# Tuning a minibinder against riboflavin kinase

The target is riboflavin kinase from Bacteroidota, an enzyme that converts riboflavin to flavin mononucleotide. The site is a patch of strands with neighboring loops and helices, where aromatic side chains and valines lie among glutamates and lysines.

Target sequence: MALANQYLGYNYFFTATVIEGKKLGRTIGYPTANLKISEDYKLIPKQGVYVVKSVIDKKVVFGMMNIGTNPTVNGQGLSIEVHFFDFDGDLYGQELVVSILHHLRDEQKFASLDILKQQLANDRLDSLSFIAE

Starting binder, a helical protein of 88 residues: SAEFNRRQISSLARQFSKRDPAAHALMIRYVERLVAGEEIDDEELDRDMDREGLSEQDQQFIRSALDMAKEMPREDLEELLRRLREYQ

Co-folded model of the target and the binder:
Amino acid sequence: MALANQYLGYNYFFTATVIEGKKLGRTIGYPTANLKISEDYKLIPKQGVYVVKSVIDKKVVFGMMNIGTNPTVNGQGLSIEVHFFDFDGDLYGQELVVSILHHLRDEQKFASLDILKQQLANDRLDSLSFIAE
Amino acid sequence: SAEFNRRQISSLARQFSKRDPAAHALMIRYVERLVAGEEIDDEELDRDMDREGLSEQDQQFIRSALDMAKEMPREDLEELLRRLREYQ
């Protein structure tokens, strides 16, 4: 497990288009971009939360990405959502190459929005700690 | 794994075949330089993309692709170049 996470850098990337997303992240302070994978879902890792990067507006932008199940597809589809750190622009319709850098944790269910918010705050801190190393 | 890397590389290269041919050619030129061990000068890249009249979306995609390609070992860069030329 730990060795696989150490090798997630350039070996795990995919191309995607930003599509319309859910509004829940915005209401809890973590707006997200929803991603549609350009070609083959086998190019992305298993469900979970990951540190990622892309280049947006000529700058490397880091973020945290959730790969989960799509509620509108009977357990067969994937939902890919990214919160990019310190970025507040509109990405709708843009095409990105997303590099997956590090696995933060497996997907979890949360008993309340407050607990979810706390986990997202911890995820952000863990992501920034990883990036600074 | 090597097979996943080759699929990722082929997928990336195929995306350029769907874009402005000038963007495809520029990507080939920059990957050739990466294979040769050169570093990418971001200001030179920006000037080259402007000179070709590339759309903002193509410029953004090239920047994202090259940022990832800079981390590739030479073997994978050579495969990327081969695929890019194949799809041109």

Every structure and effect on binding described here is computed rather than measured. Each variant is compared with the parent sequence, meaning the best design so far, and only improvements are carried forward. Residues belong to the binder unless marked as the target's.

## Helices 1 and 4 against the target's strands

Would Leu12 to Gln, together with Phe61 to Ile, disrupt binding to the target?

Prediction: Yes, severely. In the parent sequence, Leu12 on helix 1 rests against target Phe13, and Phe61 on helix 4 covers target Thr15, Glu95 and Val97. The variant cannot be placed reliably on the target, so its contacts are unknown. Lost nonpolar packing is a plausible cause, but the two mutations cannot be judged separately.

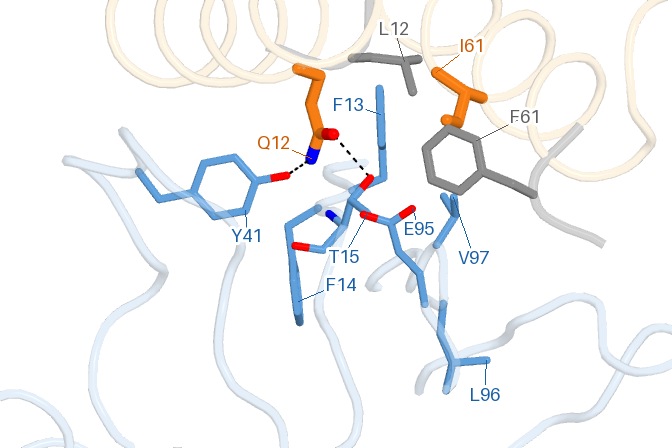
Leu12 to Gln and Phe61 to Ile near target Phe13, Thr15, Glu95 and Val97, with old side chains gray, new ones orange and target residues blue. The close-ups each come from a single predicted structure, whose polar contacts are dashed; only those that persist from model to model count as bonds in the text.

Up, down or flat: how does Ala65 to Asn affect binding?

Prediction: Down. Ala65 on helix 4 only grazes target Val97, and Asn grazes target Phe13 as well. A polar amide probably suits these nonpolar neighbors poorly. Elsewhere, Gln15 gains contacts, while Arg14 loses a salt bridge and Gln60 and Ser64 each lose a hydrogen bond.

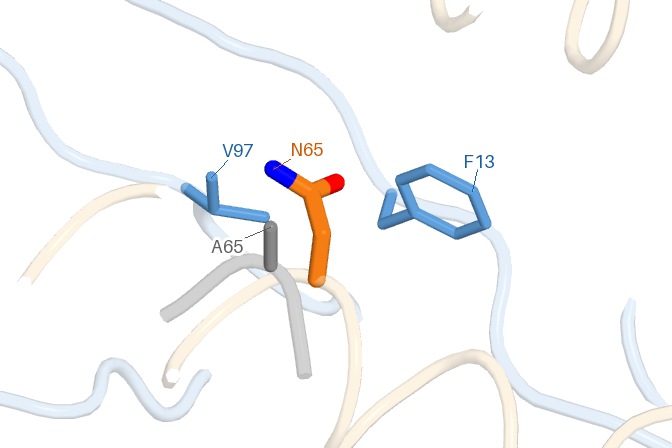
Ala65 to Asn beside target Phe13 and Val97.

Does Gln60 to Asn with Asp67 to His make a better, worse or equivalent binder?

Prediction: A better binder, and both helix 4 mutations enter the parent sequence. Gln60 hydrogen-bonds to the backbone of target Val55 and Asp57, whereas the shorter Asn finds no lasting partner. His67 replaces a salt bridge to target Lys53 with a hydrogen bond and extends the packing from target Val55 to target Val60. A ring may cover these valines better than a carboxylate does, though neither mutation is tested alone, and helix 1 also gains contacts with target Tyr12 and Phe14.

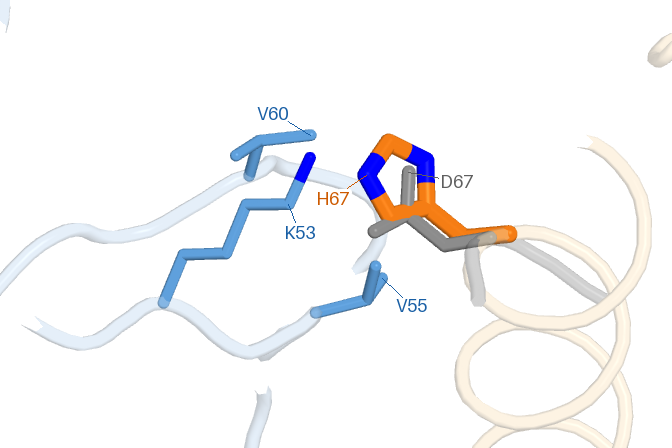
Asp67 to His with target Lys53, Val55 and Val60.

Were the binder to carry Ser64 to Gly, how would it fare against the parent sequence?

Prediction: Likely better, so Gly64 is kept. Ser64 on helix 4 touches target Val97 and hydrogen-bonds to its backbone, while Gly only brushes target Val55 and Val97. Helix 1 also loses its recently gained contacts. These losses do not explain the improvement, though removing the side chain may let the helix sit more comfortably against the strands.

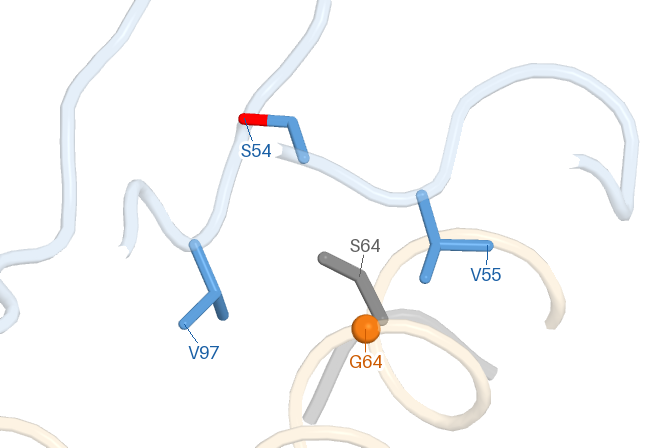
Ser64 to Gly opposite target Ser54, Val55 and Val97.

## Polar contacts and the packing beside them

Which binds the target more strongly, the Arg14 to Asn variant or the parent sequence?

Prediction: Neither; they look equivalent. Arg14 on helix 1 forms a salt bridge with target Glu39. Asn stays against the same glutamate and hydrogen-bonds to it, suggesting that the positive charge is dispensable.

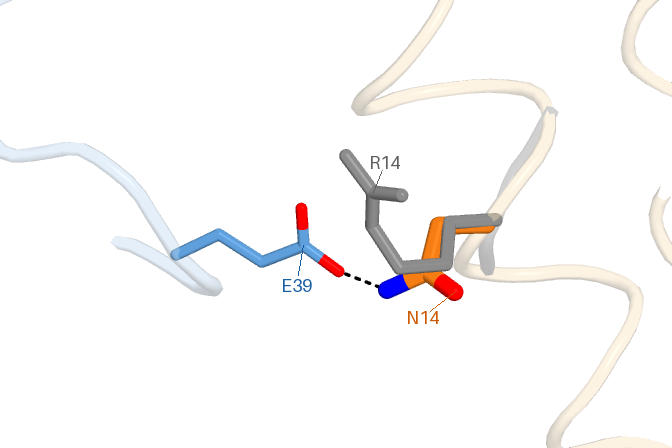
Arg14 to Asn next to target Glu39.

Does Arg14 to His, combined with His67 to Tyr, weaken or strengthen the binder's grip?

Prediction: It weakens it. His14 gives up the salt bridge and scarcely reaches target Glu39. Tyr67 lies against target Lys53, Val55 and Val60 but lacks histidine's hydrogen bond to the lysine, and Gln57 loses its bond to the backbone of target Gly93. Since position 14 tolerates Asn, Tyr67 is the likelier cause, though the pair leaves this unproven.

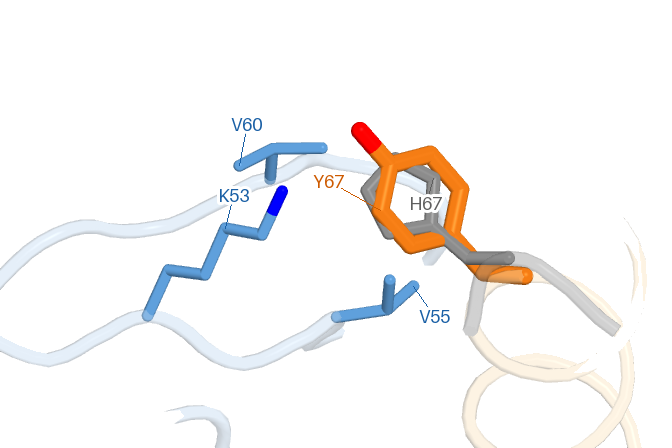
His67 to Tyr among target Lys53, Val55 and Val60.

Would Gln8 to Val disrupt binding to the target?

Prediction: Yes, binding suffers. Gln8 on helix 1 hydrogen-bonds to the backbone of target Phe13 and contacts target Phe13 and Leu43. Val touches target Tyr12 and Phe13, but its side chain cannot form that bond, which probably accounts for the decline.

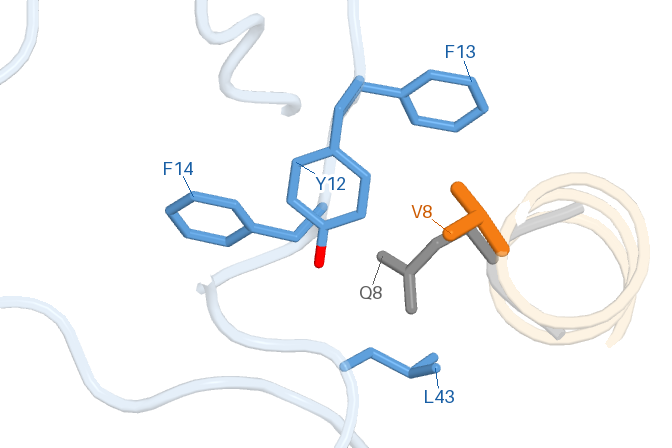
Gln8 to Val near target Tyr12, Phe13, Phe14 and Leu43.

Is binding up, down or flat with Arg14 to Gln?

Prediction: Flat. The salt bridge to target Glu39 disappears, and Gln makes no persistent contact in its place. The bridge seems to add little, as often happens when water competes for both charges.

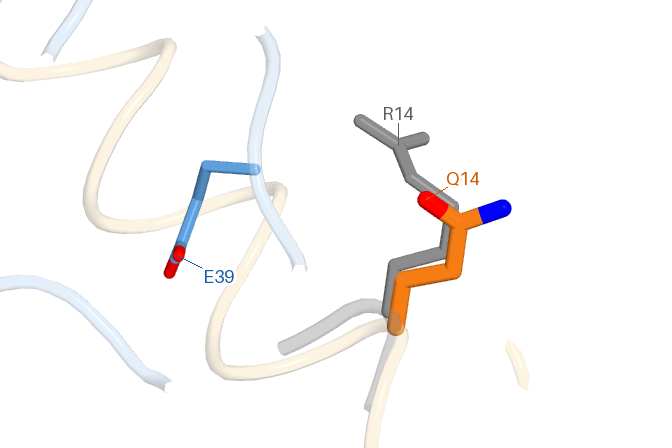
Arg14 to Gln with target Glu39.

Is the Ser11 to Arg variant a better, worse or equivalent binder?

Prediction: A worse binder. Ser11 on helix 1 hydrogen-bonds to target Glu39, while Arg leans on it without forming a salt bridge. Arg14 loses its hold on that glutamate, and Gln8 loses its bond to the backbone of target Phe13. The long side chain may be crowding its neighbors.

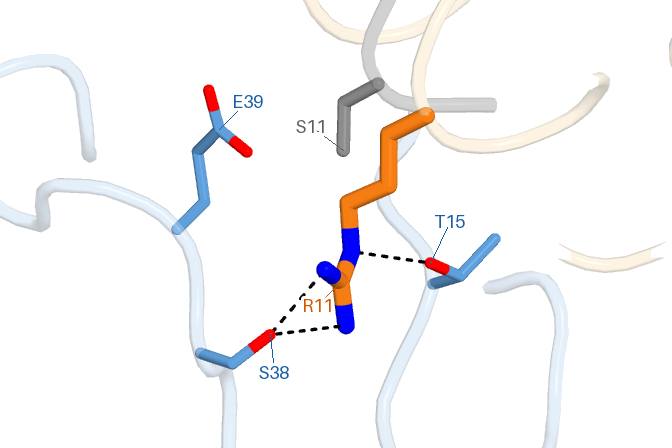
Ser11 to Arg near target Thr15, Ser38 and Glu39.

How would a binder carrying Gln8 to Leu and Gln15 to Met fare against the parent sequence?

Prediction: Likely worse. Leu8 contacts target Tyr12, Phe13 and Leu43 but forfeits the backbone hydrogen bond. Further along helix 1, Met15 trades contact with target Thr15 and a hydrogen bond to target Glu39 for contact with target Ser38, and the Arg14 salt bridge goes too. The result fits a preference for an amide at position 8, although Met15 may share the blame.

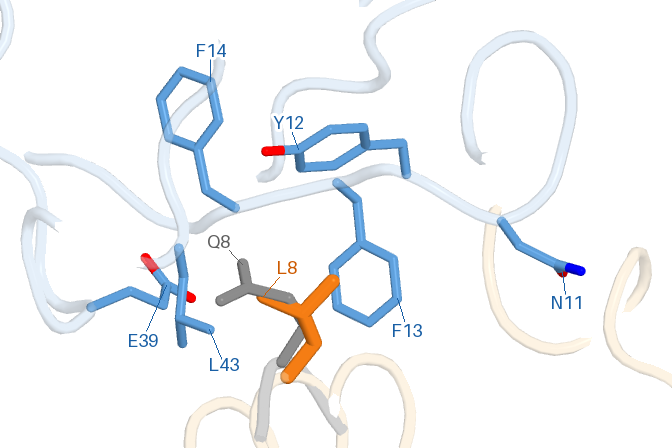
Gln8 to Leu amid target Asn11, Tyr12, Phe13 and Leu43.

Ranking Phe61 to Asn against the parent sequence, which binds more strongly?

Prediction: The parent sequence, by a wide margin. The Phe61 ring spans target Thr15, Glu95 and Val97, whereas Asn makes only glancing contact with the glutamate. This single mutation suggests that a large nonpolar surface is needed here, and the earlier variant containing Ile61 is consistent with a preference for the ring.

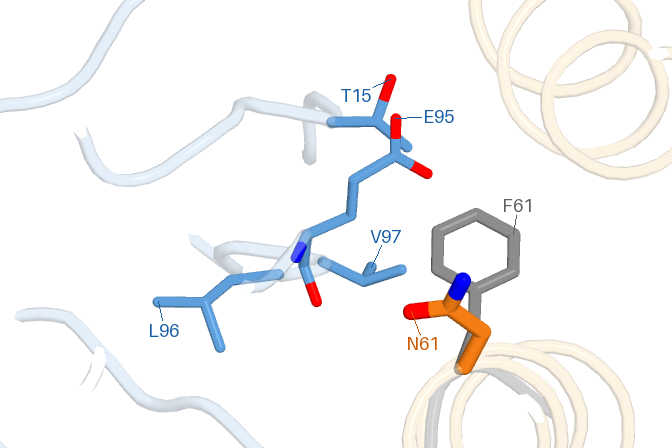
Phe61 to Asn over target Thr15, Glu95, Leu96 and Val97.

## Around the target's Tyr10 loop and lysines

Does Asn5 to Arg weaken or strengthen the grip on the target?

Prediction: Neither; the grip is essentially unchanged. Asn5, early in helix 1, just brushes target Asn11. Arg lies against target Tyr10 and hydrogen-bonds to its backbone, but the cost of ordering a flexible side chain may cancel the benefit.

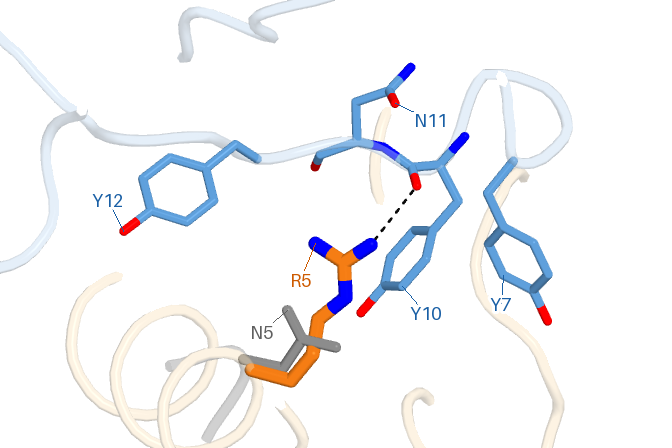
Asn5 to Arg near target Tyr7, Tyr10, Asn11 and Tyr12.

Would Arg63 to Asp disrupt binding?

Prediction: No, binding looks undisturbed. Arg63 on helix 4 puts a positive charge against target Lys58, and Asp turns this into a salt bridge. The contacts alone do not explain why the more favorable pairing brings no gain.

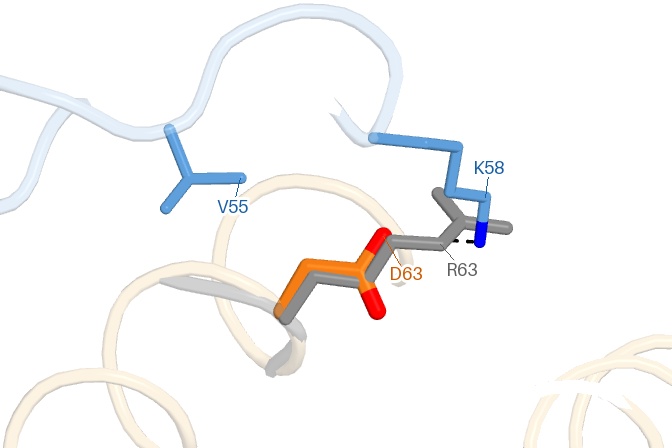
Arg63 to Asp beside target Val55 and Lys58.

Up, down or flat: where does binding go with Arg7 to Ile plus Glu71 to Asp?

Prediction: Flat. On helix 1, Ile7 keeps arginine's contact with target Leu43 and adds target Tyr41. On helix 4, the shorter Asp71 loses contact with target Tyr10 and the salt bridge to target Lys53, while Asp76 loses its hydrogen bond to that tyrosine. The effects may cancel, or each may be small.

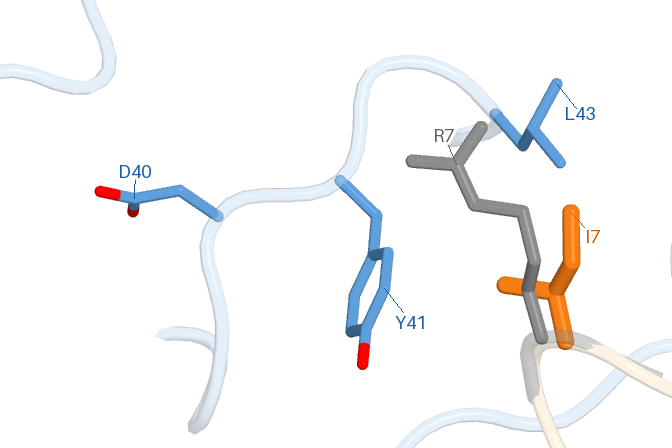
Arg7 to Ile with target Asp40, Tyr41 and Leu43.

Do Asn5 to Leu and Pro73 to Phe give a better, worse or equivalent binder?

Prediction: A worse binder. Leu5 swaps a faint contact with target Asn11 for one with target Tyr10. Pro73, in the loop after helix 4, rests on that tyrosine, but Phe hardly meets it, and Gln57 loses its bond to the backbone of target Gly93. The bulky ring may fit the loop poorly, though either mutation could be responsible.

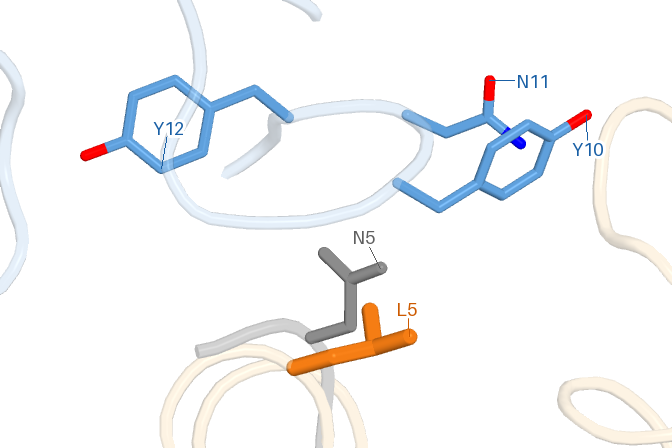
Asn5 to Leu near target Tyr10, Asn11 and Tyr12.

Were the binder to carry Met68 to Val, how would it compare with the parent sequence?

Prediction: Likely better, and Val68 is carried forward. Met68 on helix 4 contacts target Phe13 and Ser99. Val keeps the phenylalanine and exchanges the serine for target Val97, so a compact, less flexible side chain seems to fit this nonpolar patch more snugly.

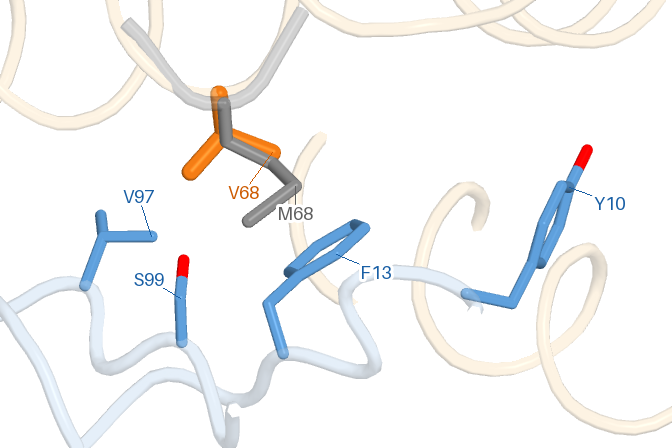
Met68 to Val among target Tyr10, Phe13, Val97 and Ser99.

Which binds more strongly, the parent sequence or a variant with Arg14 to Asn and Pro73 to Met?

Prediction: Neither; they look equivalent. Asn14 this time has no stable contact with target Glu39. Met73 gives up proline's contact with target Tyr10 and skims target Gly9, Asp76 loses its bond to the tyrosine, and Gln8 gains one to the backbone of target Asn11. Neither Arg14 nor Pro73 appears essential.

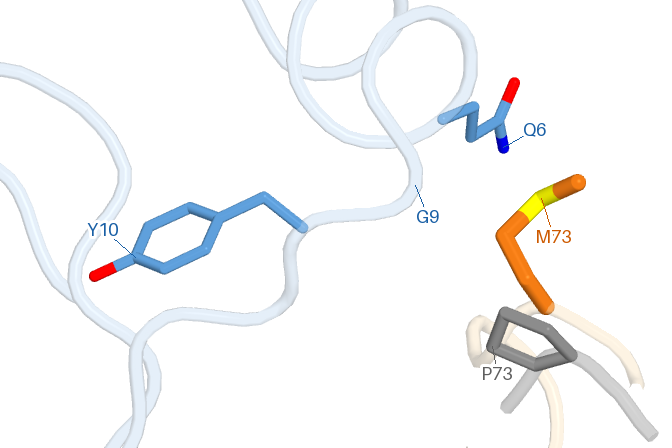
Pro73 to Met near target Gln6, Gly9 and Tyr10.

## The interface as a whole

The best design carries Gln60 to Asn, Ser64 to Gly, Asp67 to His and Met68 to Val. It is predicted to bind far better than the starting design, and its interface is modelled with confidence.

Final sequence: SAEFNRRQISSLARQFSKRDPAAHALMIRYVERLVAGEEIDDEELDRDMDREGLSEQDQNFIRGALHVAKEMPREDLEELLRRLREYQ

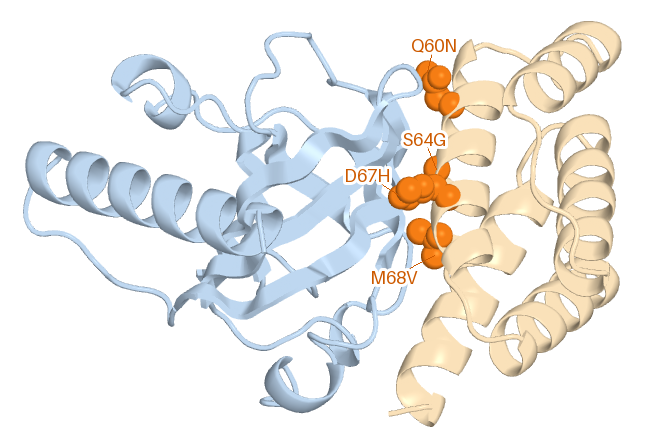
The final complex, with the target pale blue, the binder pale orange and side chains that differ from the start as orange spheres.

The predictions favor nonpolar cover for target Phe13 and Val97, with a large aromatic side chain at binder position 61, compact Val at 68 and Leu12 alongside. On the same stretch of helix 4, they prefer small residues, Gly at 64 and Ala at 65. His67, favored in combination with Asn60, supplies both packing against target Val55 and a hydrogen bond to target Lys53.

On helix 1, they favor small, polar Ser11 facing target Glu39, and Gln at position 8, although its backbone hydrogen bond does not persist in the final model. Positions 5, 14 and 63 tolerate some changes of charge, and making or breaking a salt bridge at 14 or 63 has little predicted effect. The changes to avoid are removing the Phe61 ring, making position 8 nonpolar, and putting larger polar side chains at positions 11 or 65.